# Reshaping a nanobody against a probable Fe(2+)-trafficking protein

The surface this nanobody covers is made of a proline-rich loop and the helices beside it, with hydrophobic side chains lying among charged and polar ones. It belongs to the target, a probable Fe(2+)-trafficking protein from Gammaproteobacteria.

Target sequence: MSRTVFCRKYQRELEGLDEPPIPGALGTEIFDNVSKQAWLEWQAHQTLIINERHLSLIDPEARKFLREQMENFFSNQEIEQAEGYVPPEETPDEPPDEGSS

Starting nanobody: EVQLVESGGGLVQPGGSLTLSCAASGFPASLYTNAWYRQAPGKKRELVAGIDVLLGTEYMDSVKGRFTISRDNAKNSVYLQMNSLRAEDTAVYYCATKLPVRRGGEYEEKKLWGQGTLVTVSS

The two are predicted to dock like this:
């Protein structure tokens, strides 16, 4: 049973995450205000940024930059463009969908 | 194929220490939030510790100051250092990661679990 949130990125009620996606107050804010799709899209964009910029996550400036990019993404502001990367595809567990007979 | 494999569990005396390891394969663990959970017999699985991409961490109250989560990107592994162990820490410990995957044009969430490693704290 999924919950819904009013997604700040898409400005409508959408399926929310089942639990906070990261530790701390930022995780709670995302849990309450960001849809599952918006969060997962951010994760894909984050991966592209890290790879294209060769960011080192032990570098505090890289982490600060990523935090700023995350906020811009959820606020629909200018973000680092990321092309070509897609999260790993996974074959669905042949679940009966609502349209199956 | 993505996989998490825990190791390092065993029998240890109260007050002892143990390091759990979680080897990730098929994906870079550093790009996602990684967590350790535990489940004692007859109890629900509970979050023990987590670490995110930005190195934020969290711990359940009863383990703060005794357990430390960490990640080694070169080995693609997540660790849980457990010190000052108590009988109440006896449980099967699980490594977990939530991964985005695509199904058609939409993202879905896959929660990946390891098989678990048993920690027994007993004299």
């Amino acid at each position: 049973m999924s919950r819904t949130v009013f997604c700040r990125k898409y400005q409508r009620e959408l399926e929310g995450l089942d639990e906070p996606p990261i530790p701390g107050a930022l995780g709670t804010e995302i849990f309450d205000n960001v849809s599952k799709q918006a969060w997962l899209e951010w994760q894909a964009h984050q991966t592209l940024i890290i790879n294209e910029r060769h960011l080192s996550l032990i570098d505090p400036e890289a982490r600060k930059f990523l935090r700023e990019q995350m906020e811009n993404f959820f606020s629909n502001q200018e973000i680092e463009q990321a092309e070509g990367y897609v999260p790993p595809e996974e074959t669905p567990d042949e679940p009966p969908d609502e349209g199956s007979s | 194929e993505v996989q998490l494999v825990e190791s390092g569990g065993g029998l240890v005396q109260p007050g002892g220490s143990l390091t759990l390891s979680c080897a990730a394969s098929g994906f870079p663990a550093s790009l996602y939030t990684n967590a350790w959970y535990r489940q004692a017999p007859g109890k629900k699985r509970e979050l023990v510790a987590g670490i995110d991409v930005l190195l934020g961490t969290e711990y359940m109250d009863s383990v703060k100051g005794r357990f430390t989560i960490s990640r080694d990107n070169a080995k693609n592994s997540v660790y849980l250092q457990m010190n000052s162990l108590r009988a109440e820490d006896t449980a099967v410990y699980y490594c977990a990661t939530k991964l985005p995957v695509r199904r058609g044009g939409e993202y879905e969430e896959k929660k990946l679990w390891g098989q678990g490693t048993l920690v027994t704290v007993s004299s």

Every structure and outcome here comes from computation, and no affinity has been measured. Residues are numbered sequentially along each chain, without an antibody numbering scheme. Each candidate is made from the best design so far and compared with it.

## CDR2 and CDR3 against the target's loop and helices

What does D52N do in the binder's CDR2?

It is predicted to be severely damaging. D52 lies against I22 and P23 of the target's loop, but with asparagine the complex cannot be modelled with confidence. The two side chains are close in size, so the charge or hydrogen-bonding pattern of aspartate may matter, though there are no reliable new contacts to show how. The starting design stays.

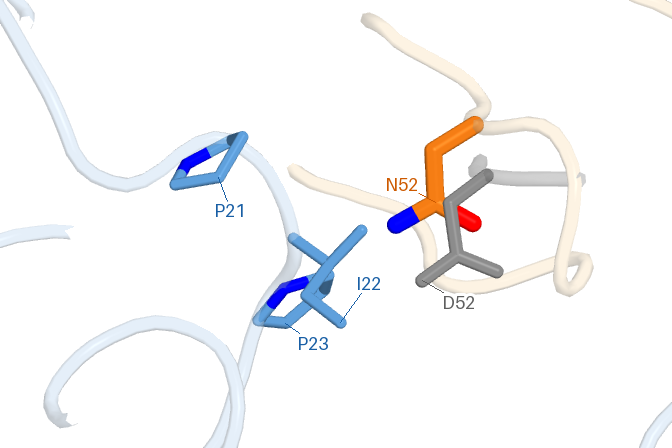
D52N beside target P21, I22 and P23, with the old side chain in gray, the new one in orange and the target's residues in blue. Only one of the repeated predictions is pictured each time, with dashes for its possible hydrogen bonds; some don't hold up in repeat predictions, and the text doesn't count them.

How does the binder fare with E108D in CDR3?

Predicted binding is stronger. The glutamate only grazes target L40, whereas the aspartate forms a salt bridge with target K36. Binder P100 meanwhile loses its contact with target Q43. In this pose the shorter side chain seems to place its charge more usefully, and the candidate becomes the best design so far.

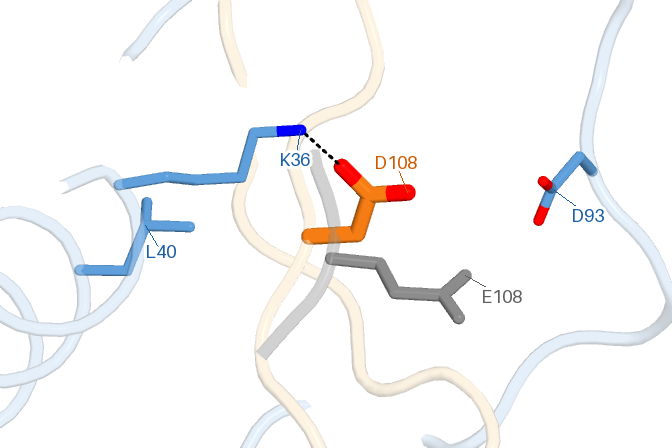
E108D with target K36, L40 and D93.

What happens with D52W, which puts a large aromatic ring in CDR2?

The predicted effect is strongly negative, and D52 stays. Tryptophan still rests against target I22 and P23, but binder T33 and K98 lose their hydrogen bonds to the backbone of target P21 and P20, respectively. K98 also stops packing against target E19. The bulky ring probably disturbs the fit along the loop, although bulk cannot account for the asparagine result.

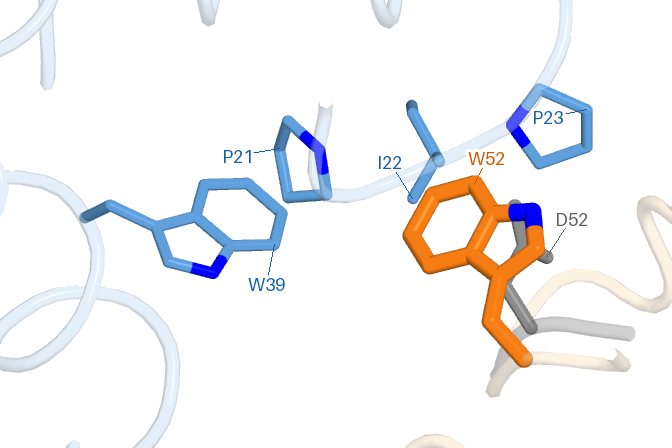
D52W with target P21, I22, P23 and W39.

Does P100L in CDR3 make a difference?

It is predicted to be tolerated, with no real gain. Proline touches target P87, while leucine lies against L40, Q43 and A44 on a target helix. Elsewhere, binder K98 loses its hydrogen bond to the backbone of target P20, and binder R102 leaves target P87. The gains and losses may cancel, and the change is not kept.

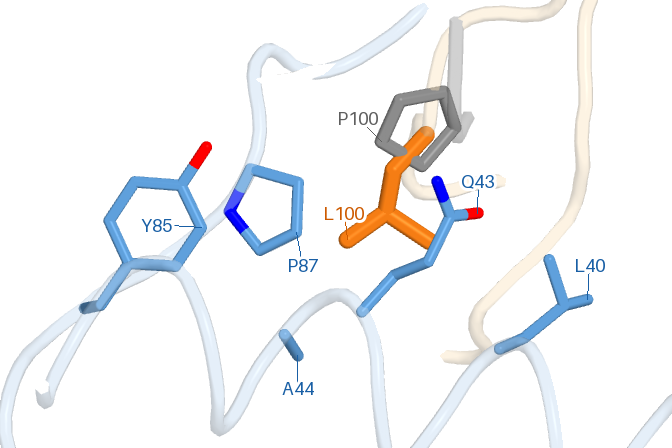
P100L among target L40, Q43, A44, Y85 and P87.

What comes of shortening a CDR2 side chain with E58D?

This change is expected to help. Glutamate contacts target P23, and aspartate contacts both P23 and G24. Since the charge is the same, a closer fit against this stretch of loop is the likely reason. E58D joins E108D in the best design so far.

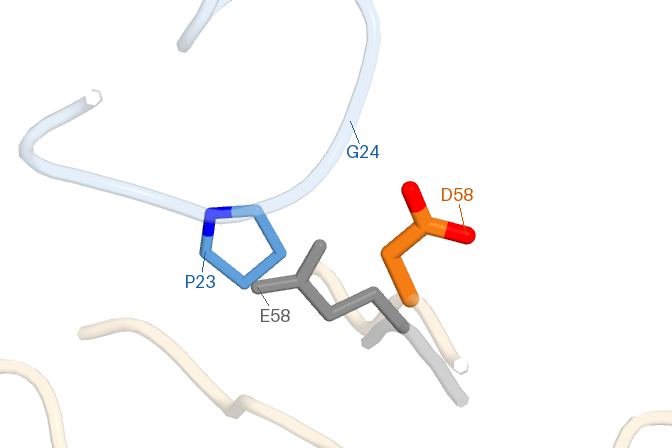
E58D next to target P23 and G24.

## The flanks of the binder's loops

How do I51Q/K110V, in CDR2 and CDR3, work out together?

The pair is predicted to be advantageous. Neither new side chain does much at the interface: binder position 51 trades a faint contact with target P23 for one with I22, and where K110 brushes target E90, valine has no consistent partner.

The pose, however, shifts. In the binder's framework, Y37 now meets target E19, and L47 meets target I22 and P23. Binder D52 gives up those same loop residues, and binder T33 loses its hydrogen bond to the backbone of target P21. The benefit may come from bringing hydrophobic framework surface onto the loop, but it cannot be assigned to either change alone. Both are carried forward.

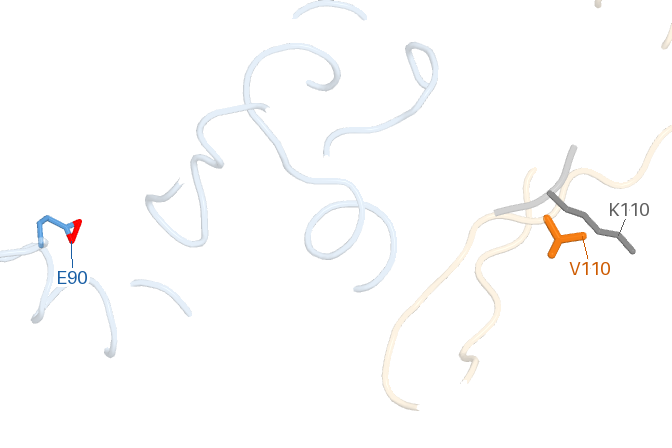
K110V, one change of the pair, with target E90.

What is the effect of S30L/Y32M in CDR1?

Predicted binding is much weaker, so the pair is dropped. Leucine, like serine, only skims target L57. Methionine lightly touches target Q43 as well as the T47 that tyrosine brushes. Binder L54 gains a contact with target W42, and binder E109 moves away from the like charge of target E19. These contacts do not explain so large a loss, and neither change can be singled out.

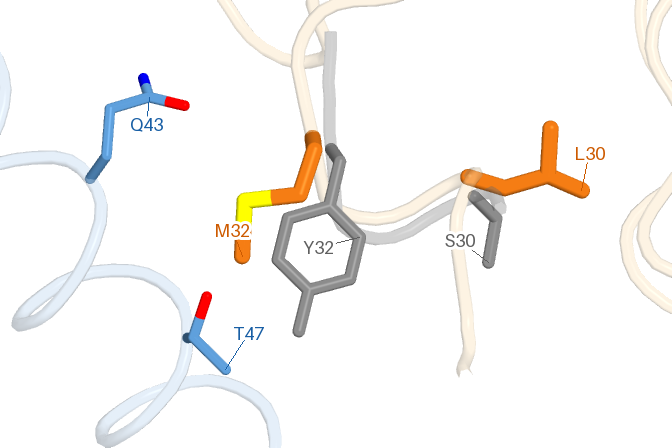
S30L/Y32M with target Q43 and T47.

## CDR3 along the target's helix

What if D108E returns the original glutamate to CDR3?

Predicted binding is about the same. The salt bridge to target K36 disappears, leaving a glancing contact with target L40. The earlier advantage of aspartate therefore seems to depend on context, and the bridge looks dispensable in the shifted pose. With nothing gained, the best design so far keeps D108.

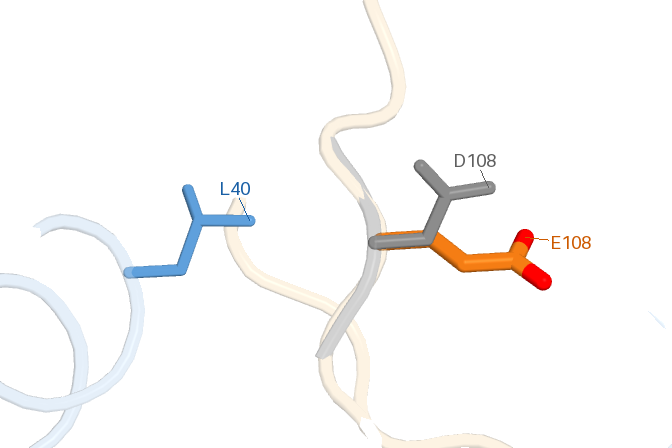
D108E near target L40, with the old binder laid onto the new pose.

And if its neighbour changes too, as D108E/E109Q?

The predicted effect is again neutral. Binder position 108 once more swaps its bridge with target K36 for a light touch on L40. At binder position 109, glutamine keeps the packing against target L40 and removes a negative charge close to target E19. Easing that repulsion sounds useful, yet it brings no net benefit here, and neither change is adopted.

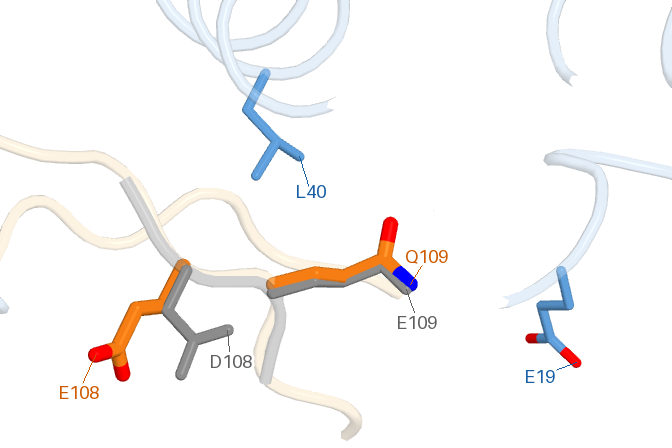
D108E/E109Q with target E19 and L40, the old binder superimposed on the new pose.

How does P100L do in the present binder?

This time it is expected to hurt. Proline now sits against target L40, Q43 and A44 itself, so leucine reaches nothing new. Binder E109 also moves away from target E19. Perhaps leucine costs CDR3 some of proline's rigidity, with no added packing to compensate as there may be in the earlier pose. P100 remains.

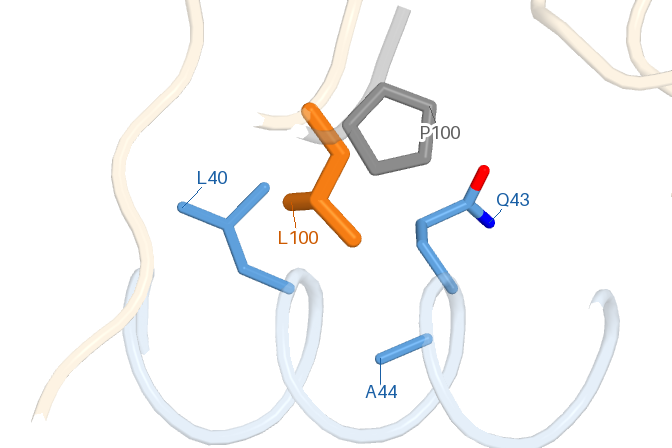
P100L against target L40, Q43 and A44.

What does E106T in CDR3 bring?

The candidate is predicted to bind much as before. Threonine settles against target Q37, which glutamate hardly reaches. The fuller contact apparently adds little, and E106 is retained.

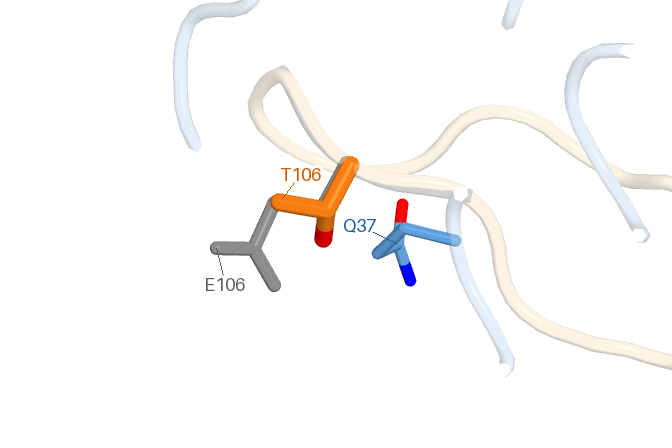
E106T beside target Q37, with the old binder overlaid on the new pose.

## CDR1 and the residues around the target's loop

What follows when Y32S trims a CDR1 side chain?

The predicted effect is negative, and Y32 stays. Tyrosine makes only slight contact with target T47, and serine makes no lasting contact at all. So small a difference hardly explains the result. The ring may support the shape of the binder's own loop, which would also fit the outcome of S30L/Y32M.

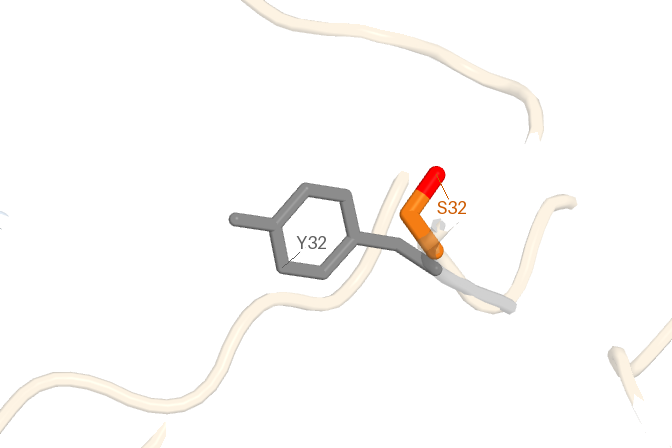
Y32S with the old binder laid onto the new pose and no target residue near enough to draw.

How does the binder respond to K111N in CDR3?

Its predicted binding weakens. Lysine forms a salt bridge with target E19, which the shorter, neutral asparagine scarcely touches. Binder K98 also loses its hydrogen bonds to the backbone of target P20 and P21, and binder P100 leaves target A44. New packing of binder L55 on target M70, and of K98 on target P21, does not make up for this. The positive charge probably helps hold CDR3 against the loop, and K111 is kept.

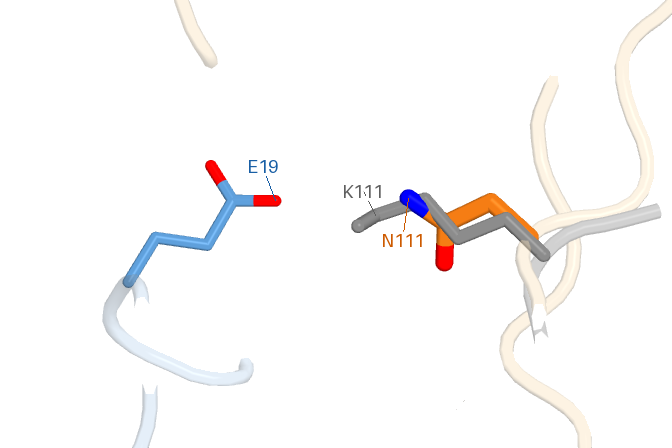
K111N with target E19.

What about L31A/G50M, across CDR1 and CDR2?

Together they are expected to hurt badly. Binder L31 packs against target I50, whereas alanine contacts target T47 and hydrogen-bonds to it through its own backbone. Binder G50 just brushes target I22 and P23, while methionine presses on I22. Although binder L54 gains target R63, binder Y37 loses its hydrogen bond and packing with target E19, and binder L47 loses target I22. Methionine may crowd the framework off the loop, or the missing leucine may matter more. The candidate cannot separate the two, and both are discarded.

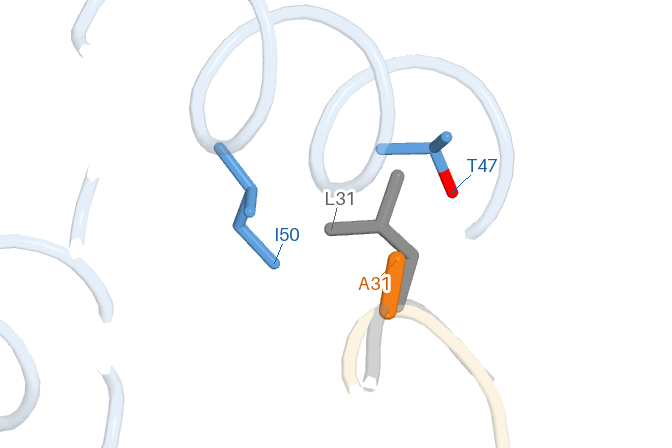
L31A with target T47 and I50, the old binder superimposed on the new pose.

Where does L55G in CDR2 leave the design?

Predicted binding is far weaker. Leucine nestles against target I22 and W39, while glycine has only a marginal contact with target R63. The pose shifts and some starting contacts return: binder T33 bonds to the backbone of target P21, and binder D52 meets target I22 and P23. In exchange, binder Y37 loses target E19 and binder L47 loses target I22. Leucine seems to be a hydrophobic anchor for the newer pose, and flexible glycine may loosen CDR2 as well. L55 stays.

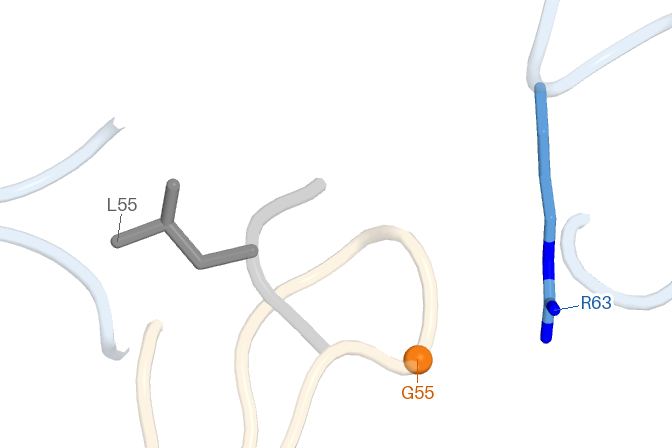
L55G near target R63, with the old binder overlaid on the new pose.

## The charged residues of CDR3

What results from K98N/D108L, which removes charges of both signs from the binder?

The pair is predicted to be damaging and is not kept. K98 forms a salt bridge with target E19 and hydrogen bonds to the backbone of target P20 and P21, while asparagine holds no stable contact. Leucine at binder position 108 gives up the bridge to target K36 and only grazes L40. Since D108E loses that bridge at no clear cost, K98N is the likelier cause, though it is not tested alone.

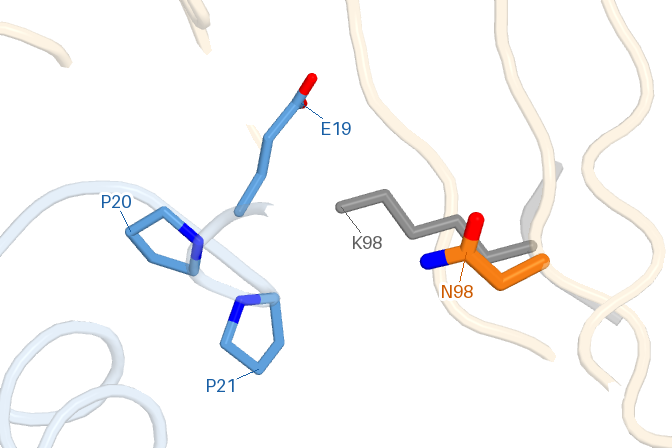
K98N with target E19, P20 and P21.

What does the binder's E109Q do by itself?

Alone, it is expected to hurt. Glutamine preserves the contact with target L40 and removes the like charge near target E19, while binder P100 slips off target A44. That lost packing may contribute, but the contacts do not explain why the same change is tolerated alongside D108E. E109 remains.

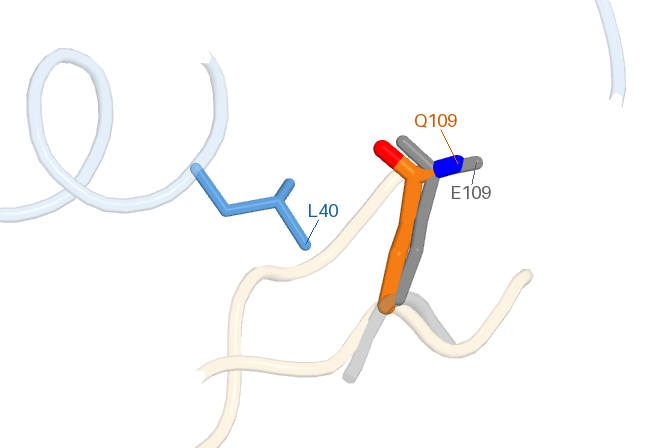
E109Q beside target L40, with the old binder laid onto the new pose.

## The whole interface

The best design overall carries I51Q/E58D/E108D/K110V. Its predicted binding is far stronger than that of the starting nanobody, and its interface is modelled with confidence.

Final nanobody: EVQLVESGGGLVQPGGSLTLSCAASGFPASLYTNAWYRQAPGKKRELVAGQDVLLGTDYMDSVKGRFTISRDNAKNSVYLQMNSLRAEDTAVYYCATKLPVRRGGEYDEVKLWGQGTLVTVSS

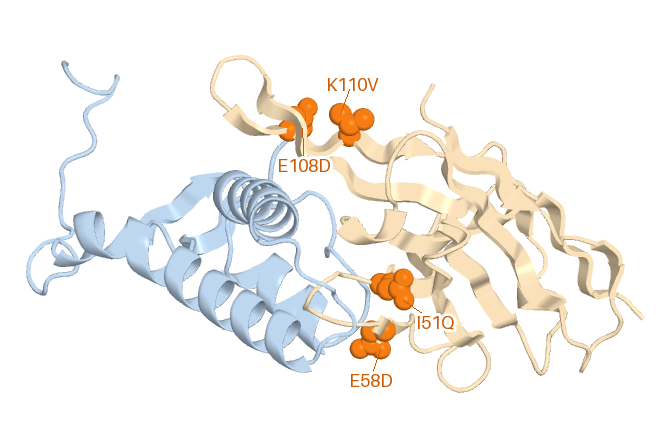
The final complex, with the target in pale blue, the binder in pale orange and the side chains that differ from the start as orange spheres.

So what does this target want from a binder?

At the target's loop, the predictions favor long, positive side chains at binder positions 98 and 111, which pair with target E19 while framework Y37 hydrogen-bonds to it. They also favor hydrophobic cover, with binder L47 on target I22 and P23 and binder L55 on target I22 and W39. A short aspartate at binder position 58 fits beside target P23 and G24.

On the helices, the modelled interface rests mainly on nonpolar and aromatic side chains. Binder P100 and Y107 cover the patch around target L40 and A44, binder L31 meets target I50, and binder V53 and L54 reach target Q46, L57, L66, R67 and M70. Of these, only P100 is tested alone. Aspartate at binder position 108 reaches target K36, though its advantage appears only in the earlier pose.

The predictions argue against stripping the side chains of binder Y32 or L55, shortening the lysines that face target E19, or replacing binder P100 with leucine once it sits on the helix. They also disfavor the binder pairs S30L/Y32M and L31A/G50M, and asparagine or tryptophan at binder position 52, at least in the earlier pose. Even an apparent repulsion, such as binder E109 near target E19, is not necessarily worth removing.